# A minibinder against an actinomycete protein with a pyrroline-5-carboxylate reductase N-terminal domain

Target sequence: MEILIVGAGNMARGIGLRLVRGGHRVRIAAREPDKAADLAAELGDSAAGEPLDSAAGAPVIVLATPYEGGKEVARLWSDQLAGKTVIDICNPVDFDTFDGLVTPPGKSAAEEIAEAAPDALVVKAFNTTFASRLANTGTLDVFVAGEDADAKKTVVGLCVDAELRPIDVGGLAHARALEAFQLLHMKVQDQIHGGWSTAITFAP

Starting binder sequence: SEELRRILYGMTLEELIEAARRSGASEEEIEQALFKAEGALATGEAEAPMADGEDPSDLEAVYRAFLRRLIFRVLARQ

The predicted pose of the binder on its target:
Amino acid sequence: MEILIVGAGNMARGIGLRLVRGGHRVRIAAREPDKAADLAAELGDSAAGEPLDSAAGAPVIVLATPYEGGKEVARLWSDQLAGKTVIDICNPVDFDTFDGLVTPPGKSAAEEIAEAAPDALVVKAFNTTFASRLANTGTLDVFVAGEDADAKKTVVGLCVDAELRPIDVGGLAHARALEAFQLLHMKVQDQIHGGWSTAITFAP
Amino acid sequence: SEELRRILYGMTLEELIEAARRSGASEEEIEQALFKAEGALATGEAEAPMADGEDPSDLEAVYRAFLRRLIFRVLARQ
Repeated sequence: MEILIVGAGNMARGIGLRLVRGGHRVRIAAREPDKAADLAAELGDSAAGEPLDSAAGAPVIVLATPYEGGKEVARLWSDQLAGKTVIDICNPVDFDTFDGLVTPPGKSAAEEIAEAAPDALVVKAFNTTFASRLANTGTLDVFVAGEDADAKKTVVGLCVDAELRPIDVGGLAHARALEAFQLLHMKVQDQIHGGWSTAITFAP
Repeated sequence: SEELRRILYGMTLEELIEAARRSGASEEEIEQALFKAEGALATGEAEAPMADGEDPSDLEAVYRAFLRRLIFRVLARQ
């Protein structure tokens, strides 16, 4: 399958590595074309860098940008994202306080993206995984929230192909819980000596 | 603020840590700024103002951005 990743940072790298290992082709688009090209070269022959304005070329789009960047892309590309599976991975953390989220009360970043691009099939996924764990081998739980059953099925399939364990948590409103819980996961890293490499999972 | 930005823009990480101390930041505030930078990098959420040419995926660059943000805040509260 062809996937466009918007962003060239550590999350884009981690997700890109997983998708390429899962047998998918990955295109990287970023504000700085040299960074997209560098990441694509690192991912190997199954990846290519391209200009930021080519989002319409893939059935699946990963928004691997910071919170404000993802909303901006959704707003600017609203028509181009129509009918596509759009994966929001962001964590809208208030880095001034490190004790809350910057989203409006009662909303998630994923829901804001869905409002900005109302015909996109928005799925929340990967936000609870740290980039370092995605970049390595090994199974991780990936919580998946979204309204469209076929878009969620697509993301579930991508996770299985990438040796991840997808867990469908229901509708997109549950992205609020996923974003809030990842804030807690981040806050405790020093206390639990987690090194930004822990994973959220359920112990039997 | 533009003059200060230009001065801080040219500093190394070690120089920014010292600049934060001289500006009145506590060691706890400096440690927290570095911790937040690490979290931002780990999740791809480096939203502190990056200098032109700084790589948002490079930990040292993200450290510098968060320390500059701390310095501006510490000076603004005085």

The target is a pyrroline-5-carboxylate reductase catalytic N-terminal domain-containing protein from Actinomycetes. Helix 3 of the 78-residue binder lies against a largely hydrophobic surface formed by target Phe95, Phe98, Phe130, Met186 and Trp196. Helix 4 meets the target around Pro66, Tyr67 and Asn91, helix 5 covers target Phe95 and Asp96, and a binder loop passes target Asn10 and Lys35.

All structures and binding changes described here are computed predictions, and none has been observed experimentally. Each candidate is built on and compared with the parent sequence, meaning the best design up to that point.

## Helix 3 and the aromatic surface

The first candidate is Phe35Trp+Gly39Leu, both in helix 3. Binder Phe35 rests against target Phe98, Gln189, Asp190 and Trp196, while Gly39 only grazes target Phe95, Met186 and Trp196. Predicted binding of this mutant is greatly diminished, and it cannot be placed reliably on the target. Two enlarged side chains a helical turn apart may crowd the same patch, though neither can be blamed separately.

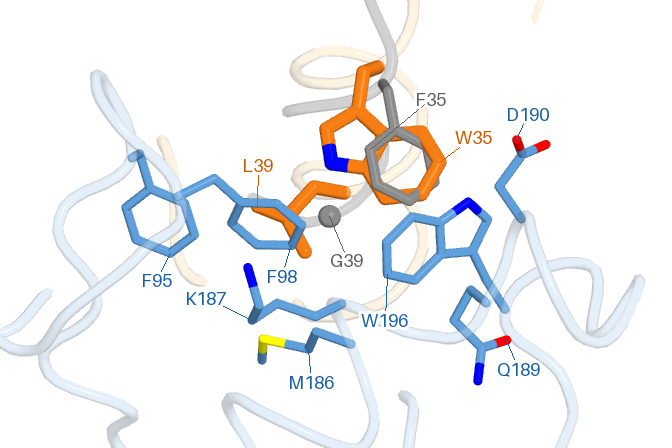
Phe35Trp+Gly39Leu near target Phe95, Phe98 and Trp196, with old side chains in gray, new ones in orange and target residues in blue. The close-ups each come from a single predicted structure, whose polar contacts are dashed; the discussion ignores those that don't recur across predictions.

Phe35Tyr adds only a hydroxyl to the ring that sits among target Phe98, Gln189, Asp190 and Trp196. Once it is made, the modelled interaction is undermined. Tyr35 keeps Asp190 and Trp196 but loses the other two, and binder Glu45 loses its contact with target Cys90 and its hydrogen bonds to the backbone of Tyr67 and Asn91. The longer side chain may shift the binder enough to disturb helix 4.

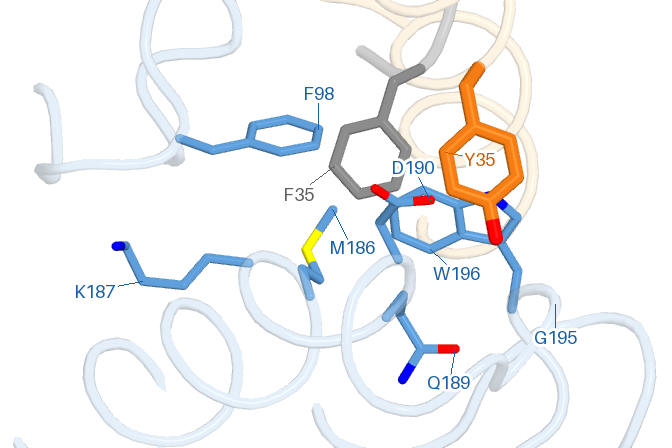
Phe35Tyr among target Phe98, Gln189, Asp190 and Trp196.

Ala42Leu enlarges a helix 3 residue that touches target Phe130 and Trp196 and shares a backbone-to-backbone hydrogen bond with target Ala131. With leucine in place, the binder is expected to bind far worse. No dependable arrangement of the complex emerges. A bond between backbones needs a close approach, which a bulky side chain plausibly prevents.

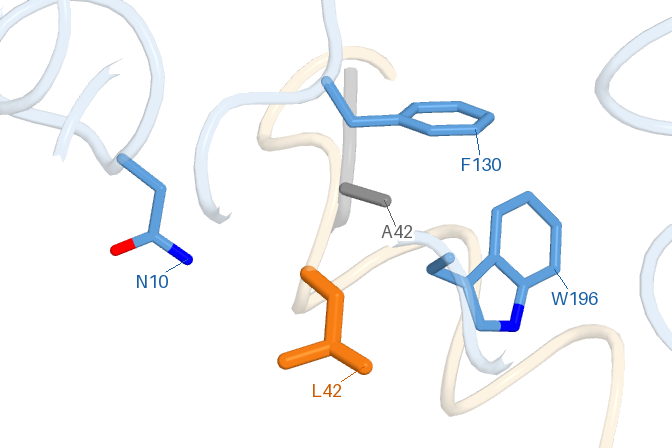
Ala42Leu beside target Asn10, Phe130 and Trp196.

Phe35Ile+Ala42Lys replaces both the ring next to target Phe98 and the methyl next to target Phe130, each of which also touches Trp196. The predicted consequence for complex formation is a large loss, with the binding geometry left uncertain. Isoleucine lacks a flat aromatic face and lysine brings length and charge to a tight spot, so either could be responsible.

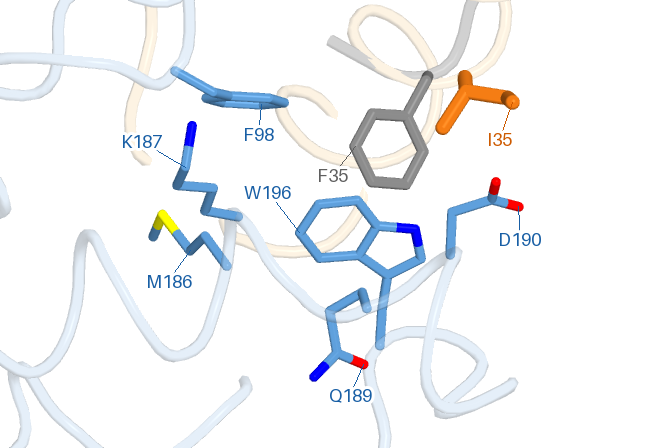
Phe35Ile with target Phe98, Asp190 and Trp196.

Gly39Met+Thr43Trp alters two successive turns of helix 3. Gly39 has only marginal contacts, while Thr43 leans on target Phe130 and Met186. The variant behaves in the prediction as a severely compromised binder with no well-defined position on the target. Both new residues suit a hydrophobic surface chemically, so their size is the more likely problem.

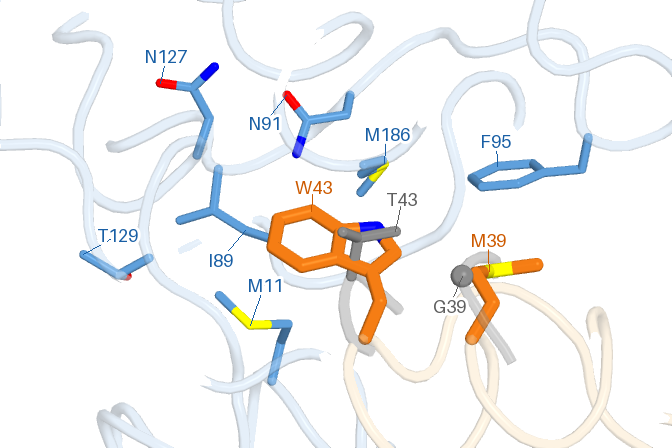
Gly39Met+Thr43Trp near target Met11, Asn91, Phe95 and Met186.

## Helices 3 and 5 around target Phe95

Phe35Thr+Arg69Trp removes the ring beside target Phe98 and Trp196, along with a helix 5 arginine that lies on target Phe95 and forms a salt bridge with Asp96. Computed binding goes down sharply, and the new contacts cannot be trusted. Threonine covers much less surface than phenylalanine and tryptophan cannot form the salt bridge, so both may contribute.

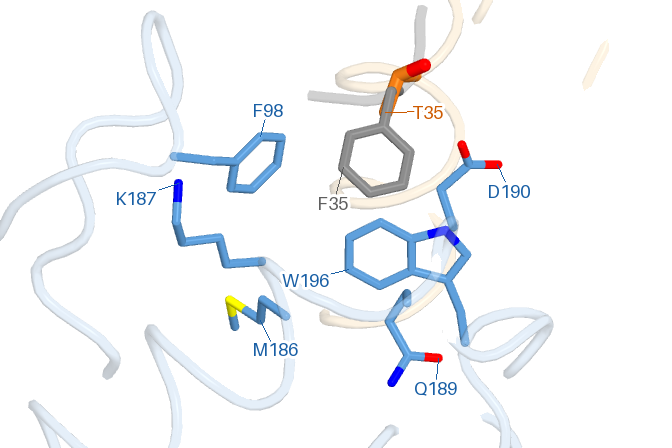
Phe35Thr facing target Phe98, Gln189 and Trp196.

In Ala42Pro+Phe66His, the alanine is the one bonded to the backbone of target Ala131, and the helix 5 phenylalanine contacts target Phe95. The mutant's predicted binding is much diminished, with no reliable docking. Proline has no amide hydrogen to donate and tends to distort helices, while histidine is a more polar partner for Phe95. Their separate effects are unknown.

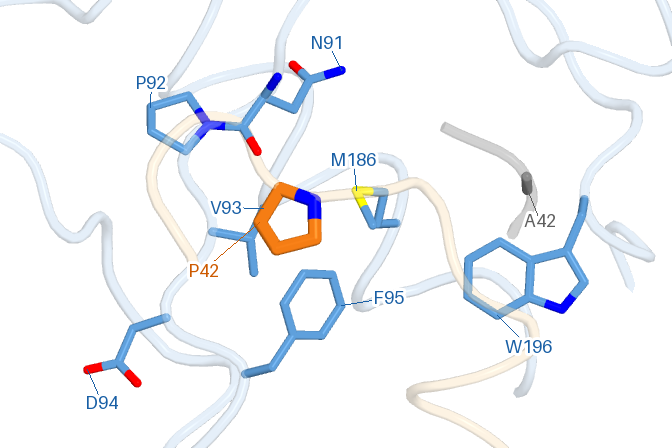
Ala42Pro, with the variant laid onto the parent's pose, near target Asn91, Phe95, Met186 and Trp196.

## The glycines in and beside helix 3

Gly44Met adds a side chain to the loop between helices 3 and 4, where glycine just brushes target Met11, Thr65 and Pro66. Once it is made, the predicted interaction stays about as in the parent sequence, and the substitution is not kept. Met44 still only skims Met11 and Pro66, and binder Glu45 loses its hydrogen bond to the target Tyr67 backbone. The position appears to accept bulk without making use of it.

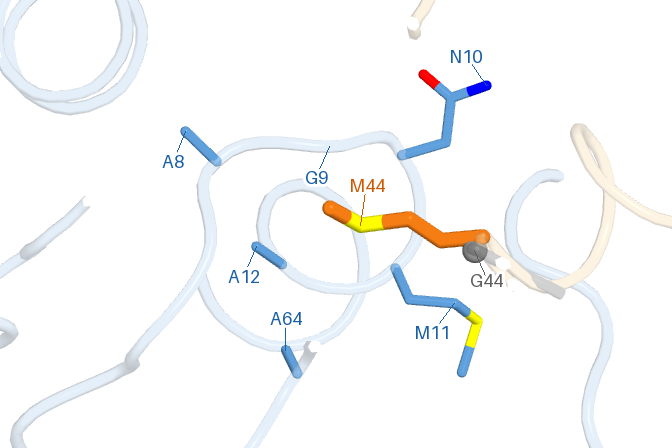
Gly44Met next to target Gly9, Asn10 and Met11.

Gly39Ala adds a single methyl where helix 3 passes lightly over target Phe95, Met186 and Trp196. With it in place, the binder is predicted to bind worse. Ala39 does pack against target Phe95, Phe98 and Trp196, but binder Ala40 and Ala42 lose target Phe95 and Phe130, respectively. Binder Lys36 trades its backbone hydrogen bond to target Asp96 for a salt bridge, and binder Glu38 nears the like charge of target Asp190. The methyl seems to act as a wedge, gaining contacts at its neighbours' expense.

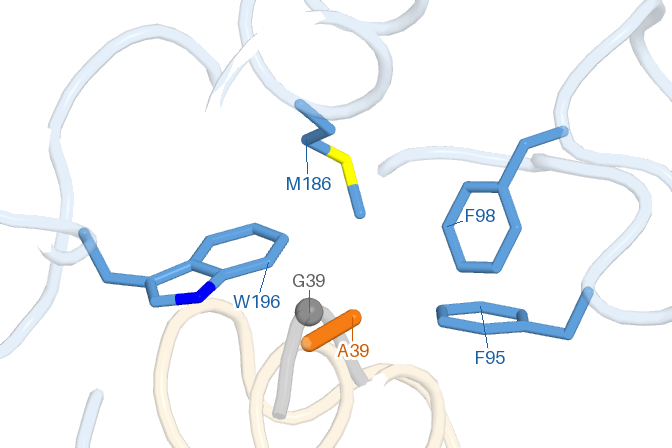
Gly39Ala against target Phe95, Phe98, Met186 and Trp196.

## The edge at target Asp96 and Phe98

Phe35Ile+Arg69Lys exchanges the ring on target Phe98 and Trp196 for a branched chain, and the arginine on target Phe95 and Asp96 for another cation. The result for complex formation is a large predicted loss, and the binder's placement is unresolved. Since lysine keeps the charge, the missing ring is the likelier cause, but neither substitution is tested alone.

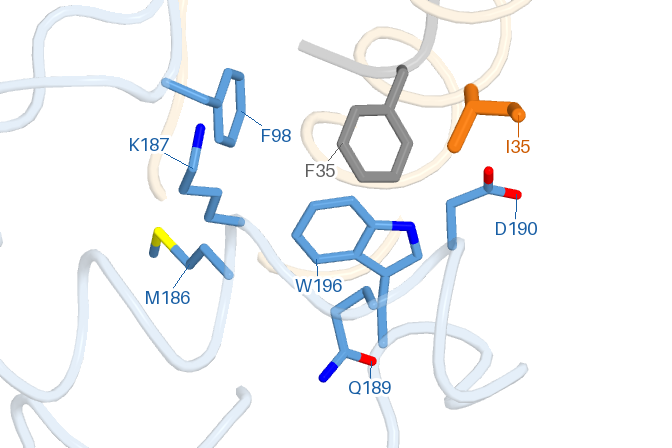
Phe35Ile near target Phe98, Met186 and Trp196.

Arg73Asn shortens a helix 5 residue that lies against target Asp96 and pairs with its charge. The variant is modelled as roughly equivalent to the parent sequence, which is retained. Asn73 hydrogen-bonds to Asp96, while binder Glu45 loses its contacts with target Phe95 and the Tyr67 backbone. A neutral hydrogen bond apparently serves about as well as this salt bridge.

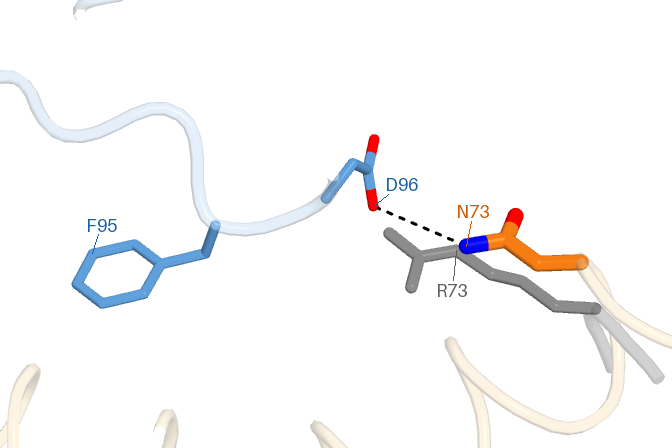
Arg73Asn beside target Phe95 and Asp96.

Phe35His+Lys36His changes the ring that touches target Phe98, Gln189, Asp190 and Trp196, plus the adjacent lysine, which touches target Phe95 and Phe98 and bonds to the Asp96 backbone. Predicted binding stays about level, and the pair is not adopted. His35 holds only Asp190 and Trp196. His36 contacts target Phe95, Thr97 and Phe98 and hydrogen-bonds to the backbone of Phe95 and Asp96, and binder Arg69 gains packing on Asp96. A compact ring may suffice at position 35, or His36 may offset a loss there.

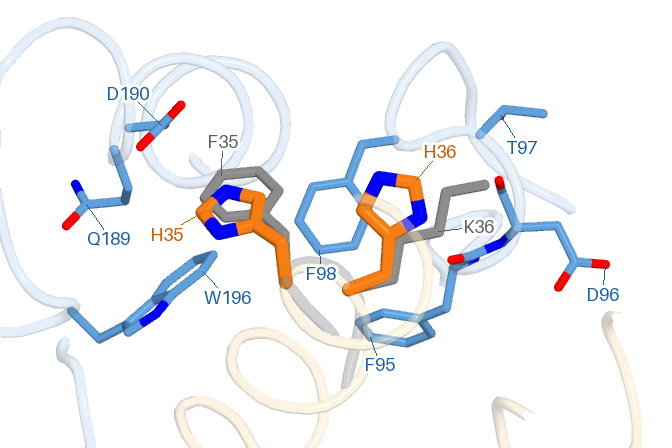
Phe35His+Lys36His with target Phe95, Asp96, Phe98 and Trp196.

## The loops facing target Gly9 and Asn10

Gly44Val+Ser57Arg changes two loop residues with only glancing contacts, Gly44 at target Met11, Thr65 and Pro66, and Ser57 at target Asn10. Predicted binding of the mutant is roughly preserved, so the parent sequence stands. Val44 remains marginal. Arg57 reaches target Gly9 and Asn10 and forms a salt bridge with target Glu42, but it also approaches the positive target Arg13, and binder Glu45 loses its bond to the Tyr67 backbone. These gains and costs may cancel.

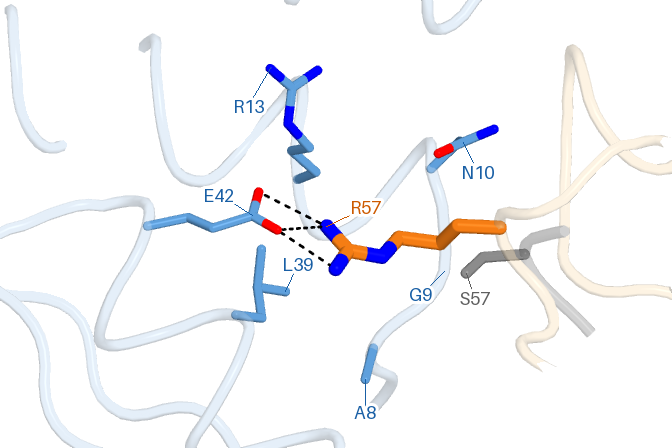
Ser57Arg among target Gly9, Asn10, Arg13 and Glu42.

Ser57Asp puts a negative charge in place of the same serine at the fringe of target Asn10. Once it is made, the predicted interaction is strengthened, and this candidate becomes the parent sequence. Asp57 sits against target Gly9, hydrogen-bonds to the Asn10 backbone and forms a salt bridge with target Lys35, while binder Glu45 loses touch with target Cys90. A short carboxylate probably suits this loop because it can accept a hydrogen bond from a backbone amide with a positive charge nearby.

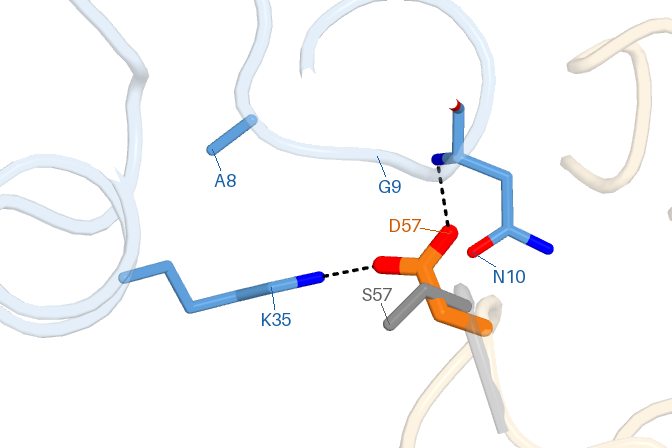
Ser57Asp with target Gly9, Asn10 and Lys35.

## Contacts on and around target Phe95 and Pro66

Ala40Ile, made on the parent sequence that now carries Asp57, enlarges a helix 3 residue touching target Phe95. With isoleucine there, the binder is expected to bind much worse. Ile40 still contacts only Phe95, while binder Glu45 loses target Pro66 and the Tyr67 backbone, and binder Asp57 loses target Gly9. Such distant losses suggest that the branched side chain changes how the whole binder sits.

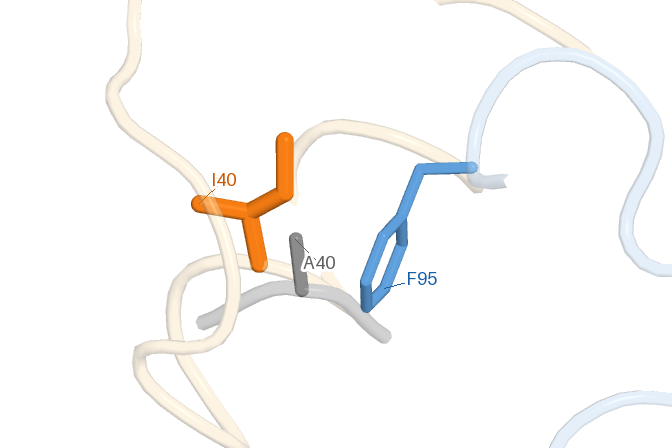
Ala40Ile against target Phe95.

Asp57Gln+Arg69Glu neutralizes the aspartate at target Gly9, Asn10 and Lys35 and reverses the charge of an arginine paired with target Asp96. The computed effect on complex formation is a large loss. Gln57 hardly reaches Asn10, and Glu69, presumably repelled by Asp96, makes no lasting contact. Binder Lys36 gains a salt bridge to Asp96 but loses its backbone bond there and its packing on target Phe98, and binder Ala40 leaves target Phe95. Two separate sites are disrupted, and both may count.

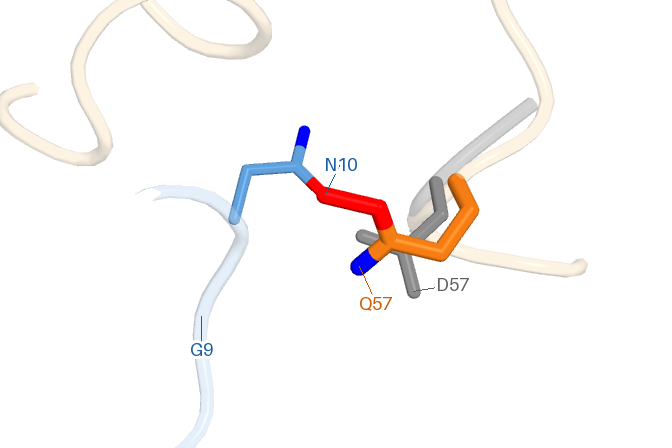
Asp57Gln near target Gly9 and Asn10, with the old binder laid onto the new pose.

Thr43Asn+Glu45Lys replaces the threonine on target Phe130 and Met186 and a helix 4 glutamate that contacts target Pro66, Asn91 and Phe95 and bonds to the backbone of Tyr67 and Asn91. The variant is predicted to be a badly compromised binder. Asn43 keeps the old packing and adds hydrogen bonds to target Asn91, Gln182 and the Thr129 backbone, and binder Glu47 picks up the Tyr67 backbone. Lys45, however, retains only Pro66. Lysine's side chain cannot accept bonds from backbone amides, which may explain the result, although burying a polar asparagine could also be costly.

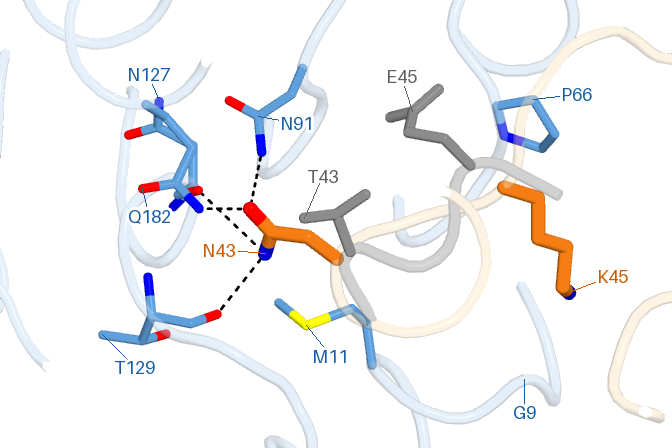
Thr43Asn+Glu45Lys with target Pro66, Asn91, Thr129 and Gln182.

Ala48Gln+Pro49Phe changes two helix 4 residues that have no consistent contact with the target. Predicted binding goes up, and both substitutions are carried forward. Gln48 settles on target Pro66 and Phe49 on target Phe95. Binder Lys36 gives up Phe95, and binder Asp55 and Asp57 lose their salt bridges to target Lys35. The added packing seems to outweigh these losses, and removing a proline may also steady the helix, but the credit belongs to the pair.

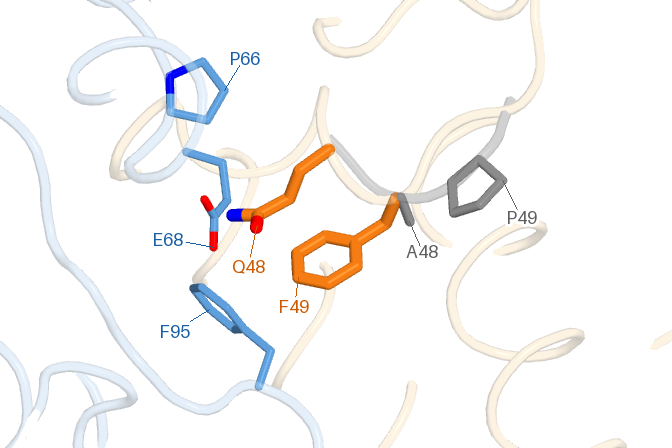
Ala48Gln+Pro49Phe beside target Pro66, Glu68 and Phe95.

## The whole interface

The best design is Ala48Gln+Pro49Phe+Ser57Asp. It is predicted to bind far better than the starting binder, and its interface is modelled with confidence.

Final binder sequence: SEELRRILYGMTLEELIEAARRSGASEEEIEQALFKAEGALATGEAEQFMADGEDPDDLEAVYRAFLRRLIFRVLARQ

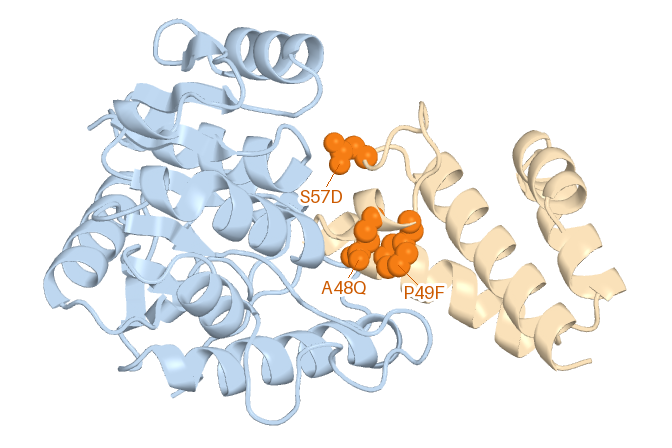
The final complex, with the target in pale blue, the binder in pale orange and the side chains that differ from the start as orange spheres.

The predictions favor a helix 3 that lies close against the target's aromatic surface. Binder position 35 suits phenylalanine, facing target Phe98 and Trp196. Tyrosine does worse there, and histidine is tolerated in combination with His36. Gly39, Ala40 and Ala42 are best kept small, and Thr43 covers target Phe130 and Met186, though its replacements are tested only in pairs.

Around this core, the predictions favor carboxylates that meet the target's backbone: binder Glu45 at Tyr67 and Asn91, and binder Asp57 at Asn10. Binder Gln48 and Phe49 together extend the packing over target Pro66 and Phe95. On helix 5, Phe66 also covers target Phe95, and Arg69 supplies a positive partner for target Asp96. Binder positions 44 and 73 appear more forgiving.

The changes to avoid are added bulk at binder positions 39, 40 and 42 and, on the evidence of paired substitutions, loss of the ring at 35, proline at 42 and charge reversal at 45 or 69. Predicted binding benefits from new contacts at the edges that leave the close fit of helix 3 intact.